Our target is a bacterial protein, 2,4-dihydroxyhept-2-ene-1,7-dioic acid aldolase, or possibly one domain of it. The site spans two helical stretches and the strands and loops beside them.

Here is the target: MADLRGARPMQTEATVATQHGALYIKKLCRHFGHKVPVQRADNKARIEFPFGDCRIVVDDNHVHFTMTVAAPDDLSRAEQVVADHFVRMATHDQPQVVWNRSRS

And here is our starting antibody Fv: VH: EVQLVESGGGLVQPDGSLRLSCAVSGYSITSGYGWNWIRQTPGKGLEWVASVYKDGSTEYNPSVKGRITISRDGSKNTFYLQMNSLRAEDTAVYYCAKGKQSSDSLRLDVWGQGTLVTVSS VL: DIQLTQSPSSLSASVGDRVTITCRASKSVDNPYFANLNWYQQKPGRAPKLLIYAARYLQSGVPSRFSGSGSGTHFTLTISSLQPEDFATYYCQQGEDKPFTFGQGTKVEIK

Backbone model:
Amino acid sequence: MADLRGARPMQTEATVATQHGALYIKKLCRHFGHKVPVQRADNKARIEFPFGDCRIVVDDNHVHFTMTVAAPDDLSRAEQVVADHFVRMATHDQPQVVWNRSRS
Amino acid sequence: EVQLVESGGGLVQPDGSLRLSCAVSGYSITSGYGWNWIRQTPGKGLEWVASVYKDGSTEYNPSVKGRITISRDGSKNTFYLQMNSLRAEDTAVYYCAKGKQSSDSLRLDVWGQGTLVTVSS
Amino acid sequence: DIQLTQSPSSLSASVGDRVTITCRASKSVDNPYFANLNWYQQKPGRAPKLLIYAARYLQSGVPSRFSGSGSGTHFTLTISSLQPEDFATYYCQQGEDKPFTFGQGTKVEIK
């Protein structure tokens, strides 16, 4: 099984369509900020989980997530933690979070 | 490089007072998530004493609450432990340490070298 | 208060040995995102040094021979091949519930 280590993705992204992104990210950051470091400025945020780094950019119509994880095996957990909590915050609409994995 | 240096330890009489200082370099104290005092004795081992957080709020181990106050001074990039009504059980090496996480979590990624406080008659 | 109990309290080992230390918590130290259990190494006359955080993540600059595992109330620290510089005392620490607490330590000595 050659190259198993080199082929596994370490990064994932999602772009979520919503007009409520600023509100949702404010709520998400407040929620996670009790347990992990969170930096929030302007239309950007960063959440430093033990499993990986989550970077967020908000515009009028979208929320953009980019996550880089500590190990390939953390990727599924990272996606689930962020998406599940984001969907809970997203009370004005029912946005879908679709992850796209990539090698960095 | 982030460095923490304790000072102010020494010998003190029972019921006396002492102020410990932790000078921080290589990092702004107002940017950090938590600044902590940990003490160590042969009998009790390592014990969390107090924390001061980014928003200025403080928390204490119940074992020391009412006698010990943590504070910080951003202009001097230093935080402090004021200890009053000292008892023999307060004899320990006191470490200051930088927290990596917020007020509801503790992870101590950088430590000072410690300062000895001895409470004796 | 969450009590952390380490096993063994001390051990003797040779360079090259695989060493495993356990930490048991009196109640779960998990939150929805991670297990809030850290491991520190302390050498005589020195401050503790963070090795492992959130049960299994290696702190920057720590050799890969150190690893951690576990969740809930049961955790392990493993040194896969003990080196001369690893003779020290190891502490687990929970950061989930106040007051935050440490294990009593495990002393690793040369055989």

Residues are numbered sequentially along each chain. HC and LC mark the binder's heavy and light chains, and unmarked residues are the target's. Every structure and binding effect here is predicted rather than measured.

At the outset, CDR-H3 lies along Gly33 to Lys35, CDR-L1 meets Phe32 and His85, and CDR-L2 covers Pro50 and Asp74. Each candidate is built on the best design so far and compared with it.

We begin with HC Asp104→Ser + LC Arg56→Asp + LC Tyr57→Arg, which leaves a much weaker predicted binder. No reliable pose emerges, so we can only reason from the old contacts. HC Asp104 held His34 and Lys35, LC Tyr57 covered Pro50 and Phe51, and LC Arg56 paired with Asp74, which an aspartate might repel. We keep the starting design.

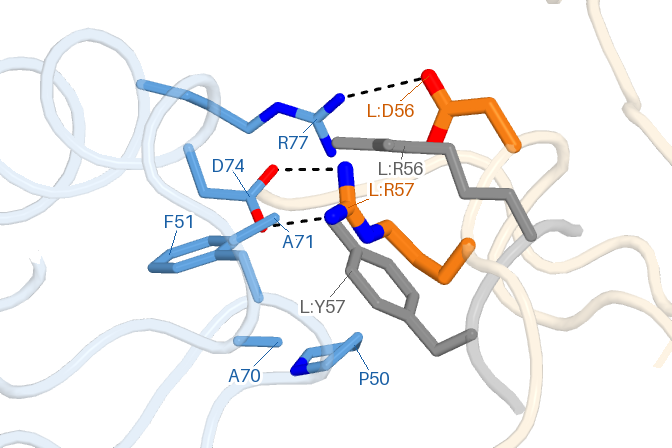
LC Arg56→Asp and LC Tyr57→Arg near Pro50, Asp74 and Arg77, with old side chains gray, new ones orange and target residues blue. Each close-up shows one of several predicted models, with close polar atoms joined by dashes; a bond that most other predictions lack is treated as absent in the text.

The thing to know about HC Ser102→Thr + HC Asp104→Asn + LC Pro32→Glu is that it strengthens the predicted interaction. HC Thr102 makes fewer backbone hydrogen bonds but extends its packing from His34 to Lys35 and Val36. HC Asn104 keeps hold of Lys35. Where proline only grazed the target, LC Glu32 hydrogen-bonds to His85 and pairs with Arg88. We cannot divide the credit, and all three go forward.

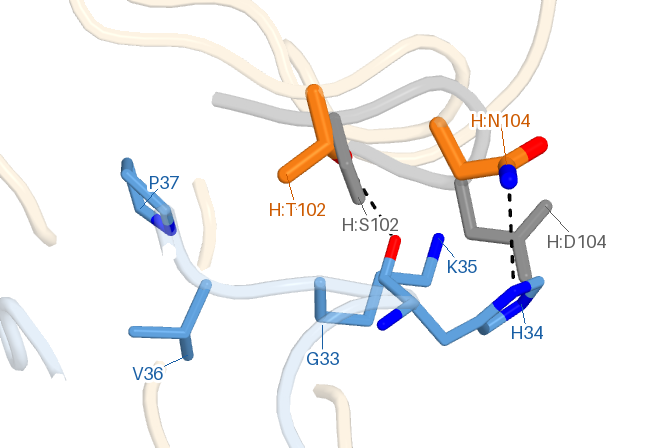
HC Ser102→Thr and HC Asp104→Asn beside Gly33 through Pro37.

The LC Tyr33→Leu substitution is about neutral for predicted affinity. Leucine stays on Phe32 and reaches Phe49, but gives up Lys35, Val81, His85 and the hydrogen bond to His31. LC Glu32 picks up His31 while losing Arg88. The trade looks even, and tyrosine stays.

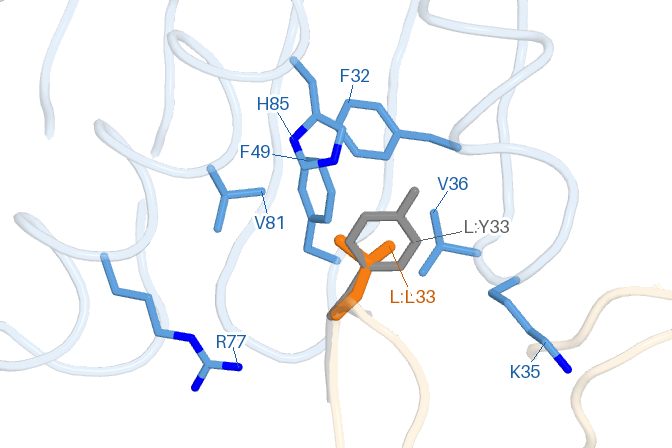
LC Tyr33→Leu among Phe32, Phe49, Arg77 and His85.

LC Tyr33→Phe + LC Tyr53→Phe leaves us with a weaker binder in the model. Both rings keep most of their packing, but LC Phe33 lacks the hydroxyl to bond with His31, and heavy-chain packing on Glu48 and His34 slips. Either substitution could be responsible, and we keep neither.

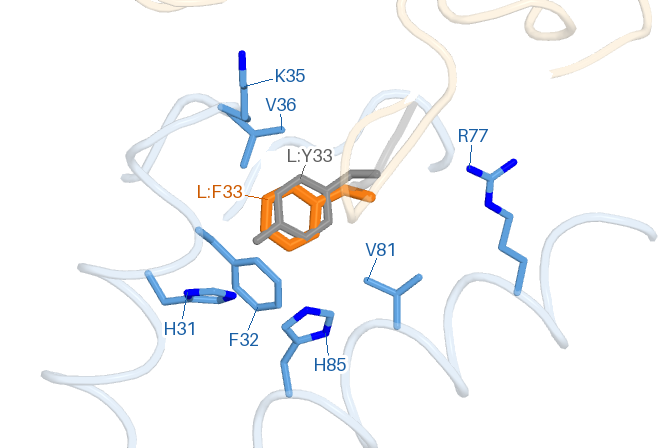
LC Tyr33→Phe near His31, Phe32, Lys35 and His85.

With HC Lys100→Met + LC Glu32→Asn, the thing to know is that the predicted interaction weakens sharply. Both new side chains are neutral, so the salt bridges to Glu48 and Arg88 vanish, and each barely reaches the target. Lost charge pairing is the likely cost, and we discard both.

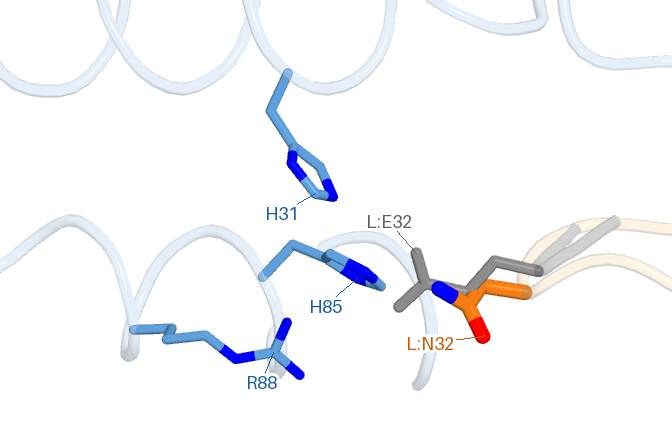
LC Glu32→Asn near His31, His85 and Arg88.

The combination HC Ser105→Glu + LC Tyr53→Met + LC Tyr57→Gln greatly reduces predicted affinity. Glutamate beside Lys35 sounds attractive, but it forms no salt bridge and loses serine's bond to the backbone. LC Met53 still touches Pro50, while LC Gln57 bonds to Asp74 without tyrosine's packing there or on Ala70. None goes forward.

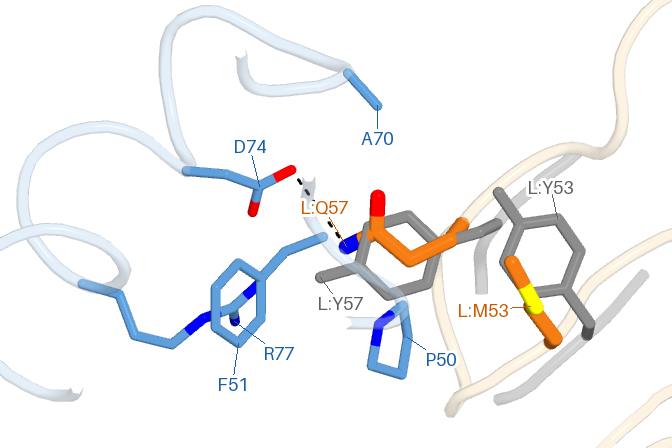
LC Tyr53→Met and LC Tyr57→Gln near Pro50, Phe51 and Asp74.

HC Glu59→Ser + HC Asp109→Glu gives us a stronger predicted binder. Neither position touches the target steadily, before or after, so the contacts do not explain this. Both join the best design so far.

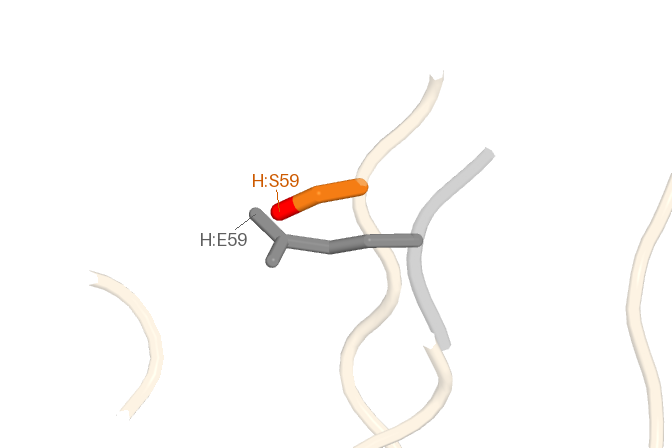
HC Glu59→Ser, with no target residue close enough to draw.

Now we return to LC Tyr33→Leu, which on this background strengthens the predicted interaction. Leucine again nestles against Phe32 and Phe49, a plausible home for a branched hydrophobic side chain, and keeps the backbone bond to Arg77. Its contacts match the earlier, neutral attempt, so they cannot tell us why the outcome differs. We carry it forward.

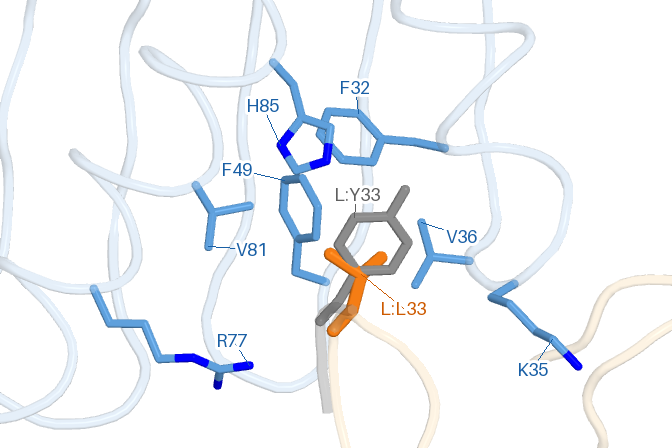
LC Tyr33→Leu beside Phe32, Phe49 and Arg77.

The HC Asn104→Thr substitution reduces predicted affinity. Threonine adds a hydrogen bond to the His34 backbone but stops packing on Lys35. Perhaps that packing is worth more than the new bond. Asparagine stays.

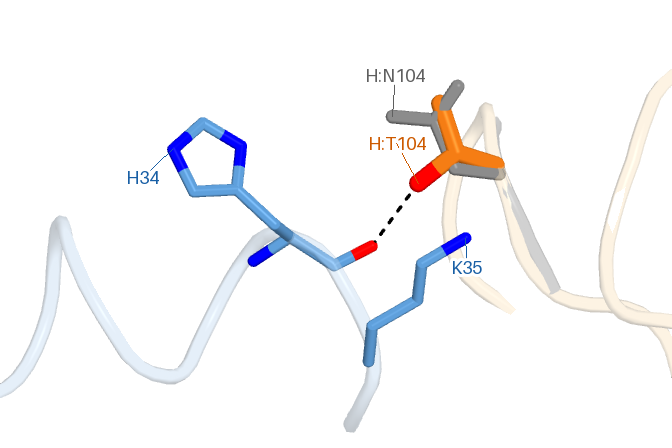
HC Asn104→Thr beside His34 and Lys35.

HC Lys100→Ile + LC Glu32→Ile + LC Glu96→Met leaves a far weaker binder, by prediction. Hydrophobic side chains cannot replace HC Lys100's salt bridge to Glu48, LC Glu96's to Lys35, or LC Glu32's hydrogen bond to His31. CDR-H3 also loosens around His34 and Lys35. We set this candidate aside.

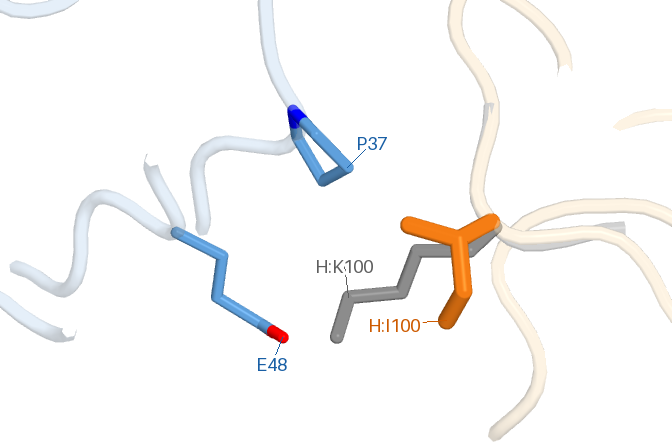
HC Lys100→Ile near Pro37 and Glu48.

What you should know about LC Glu32→Thr + LC Tyr57→Leu is that it weakens the modelled interaction. The shorter threonine loses His31. Leucine still covers Pro50 and Phe51, but misses Ala70 and cannot hydrogen-bond to Asp74. Both losses may matter, and neither substitution is kept.

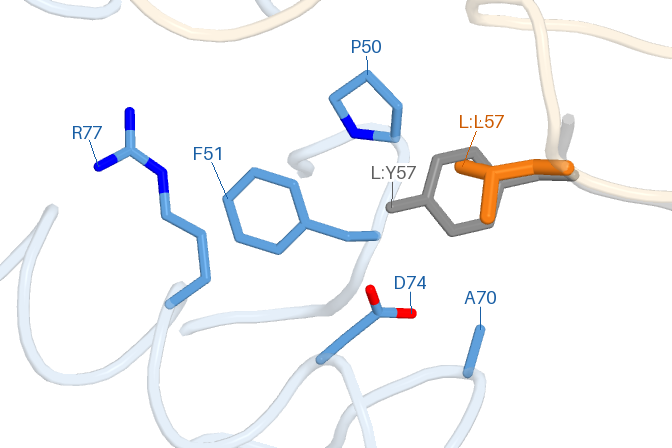
LC Tyr57→Leu near Pro50, Phe51, Ala70 and Asp74.

The HC Arg107→Lys substitution greatly reduces predicted affinity. The charge is conserved, and arginine only brushed Pro50, which lysine no longer does. Yet other heavy-chain residues lose packing on Gln39, Glu48 and Lys35. I would infer that arginine helps position the loops, and it stays.

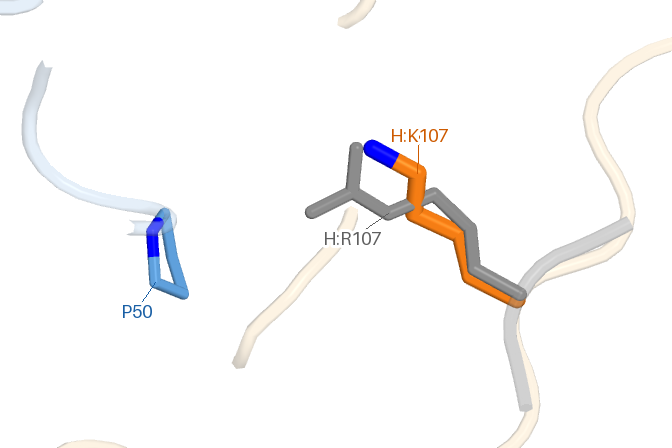
HC Arg107→Lys near Pro50.

HC Thr102→Val + LC Arg56→Ile + LC Tyr57→Phe yields a much weaker predicted binder. Valine has threonine's shape but no hydroxyl to bond with the His34 backbone. In the light chain, both the salt bridge and the hydrogen bond to Asp74 disappear. These polar losses probably add up, and we keep none of the three.

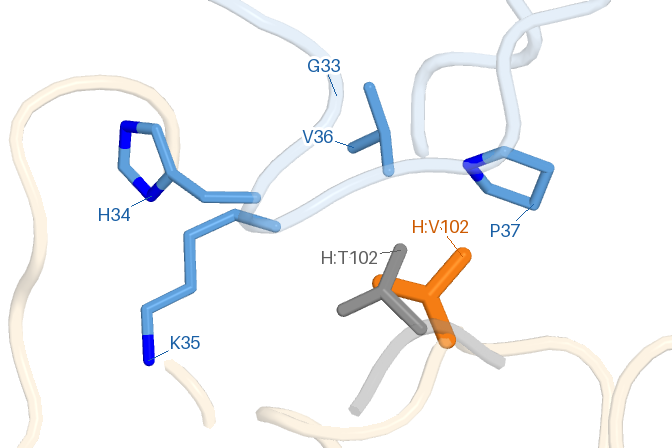
HC Thr102→Val beside His34, Lys35, Val36 and Pro37.

The point about HC Thr102→Ser + LC Tyr57→Arg is that it weakens the predicted interaction severely. Serine regains backbone hydrogen bonds but loses threonine's packing. Arginine forms a salt bridge with Asp74 but gives up packing there and on Ala70. The new polar contacts apparently fail to compensate, so the best design so far stands.

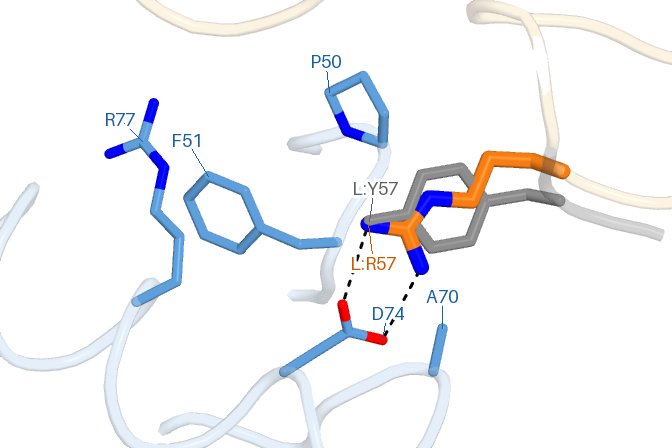
LC Tyr57→Arg near Pro50, Phe51, Ala70 and Asp74.

The combination HC Thr102→Leu + HC Ser105→Asp + LC Ala54→Phe sharply reduces predicted affinity. The model finds no trustworthy pose. Small residues that sat against His34, Lys35 and Pro50 have all grown, so crowding and lost hydroxyls are plausible causes. We drop all three.

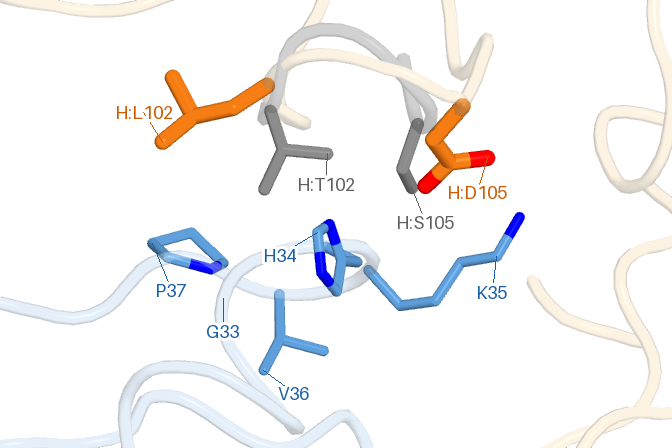
HC Thr102→Leu and HC Ser105→Asp beside Gly33 through Pro37.

The overall best, then, carries HC Glu59→Ser + HC Ser102→Thr + HC Asp104→Asn + HC Asp109→Glu + LC Pro32→Glu + LC Tyr33→Leu. It is predicted to bind far better than the start, with a confidently modelled interface.

Here is its sequence: VH: EVQLVESGGGLVQPDGSLRLSCAVSGYSITSGYGWNWIRQTPGKGLEWVASVYKDGSTSYNPSVKGRITISRDGSKNTFYLQMNSLRAEDTAVYYCAKGKQTSNSLRLEVWGQGTLVTVSS VL: DIQLTQSPSSLSASVGDRVTITCRASKSVDNELFANLNWYQQKPGRAPKLLIYAARYLQSGVPSRFSGSGSGTHFTLTISSLQPEDFATYYCQQGEDKPFTFGQGTKVEIK

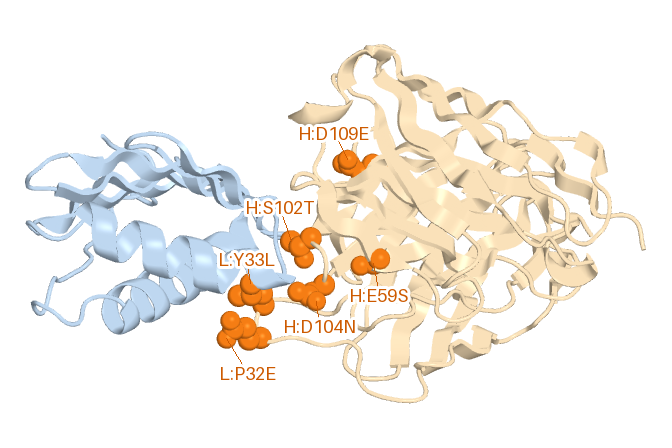
The final complex, with the target pale blue, the binder pale orange and side chains that differ from the start as orange spheres.

So what does this target want? The predictions favor complementary charges: HC Lys100 for Glu48, LC Glu96 for Lys35 and LC Arg56 for Asp74. Along His34 to Val36, they favor compact polar residues that both pack and hydrogen-bond, namely HC Thr102, HC Asn104 and HC Ser105. LC Glu32 supplies a bond to His31, and HC Tyr33 bonds to Gln39 and Glu48.

For the hydrophobic surfaces, they favor LC Leu33 against Phe32 and Phe49, though its advantage depends on the background. LC Phe34, LC Tyr53 and LC Ala54 surround Pro50, and LC Tyr57 offers both a ring for Pro50 and Phe51 and a hydroxyl for Asp74.

They argue against neutralizing the salt bridges, enlarging the small contact residues or replacing LC Tyr57, although that evidence comes from combined substitutions. They also reach beyond the main contacts, favoring HC Ser59 with HC Glu109, and arginine over lysine at HC position 107.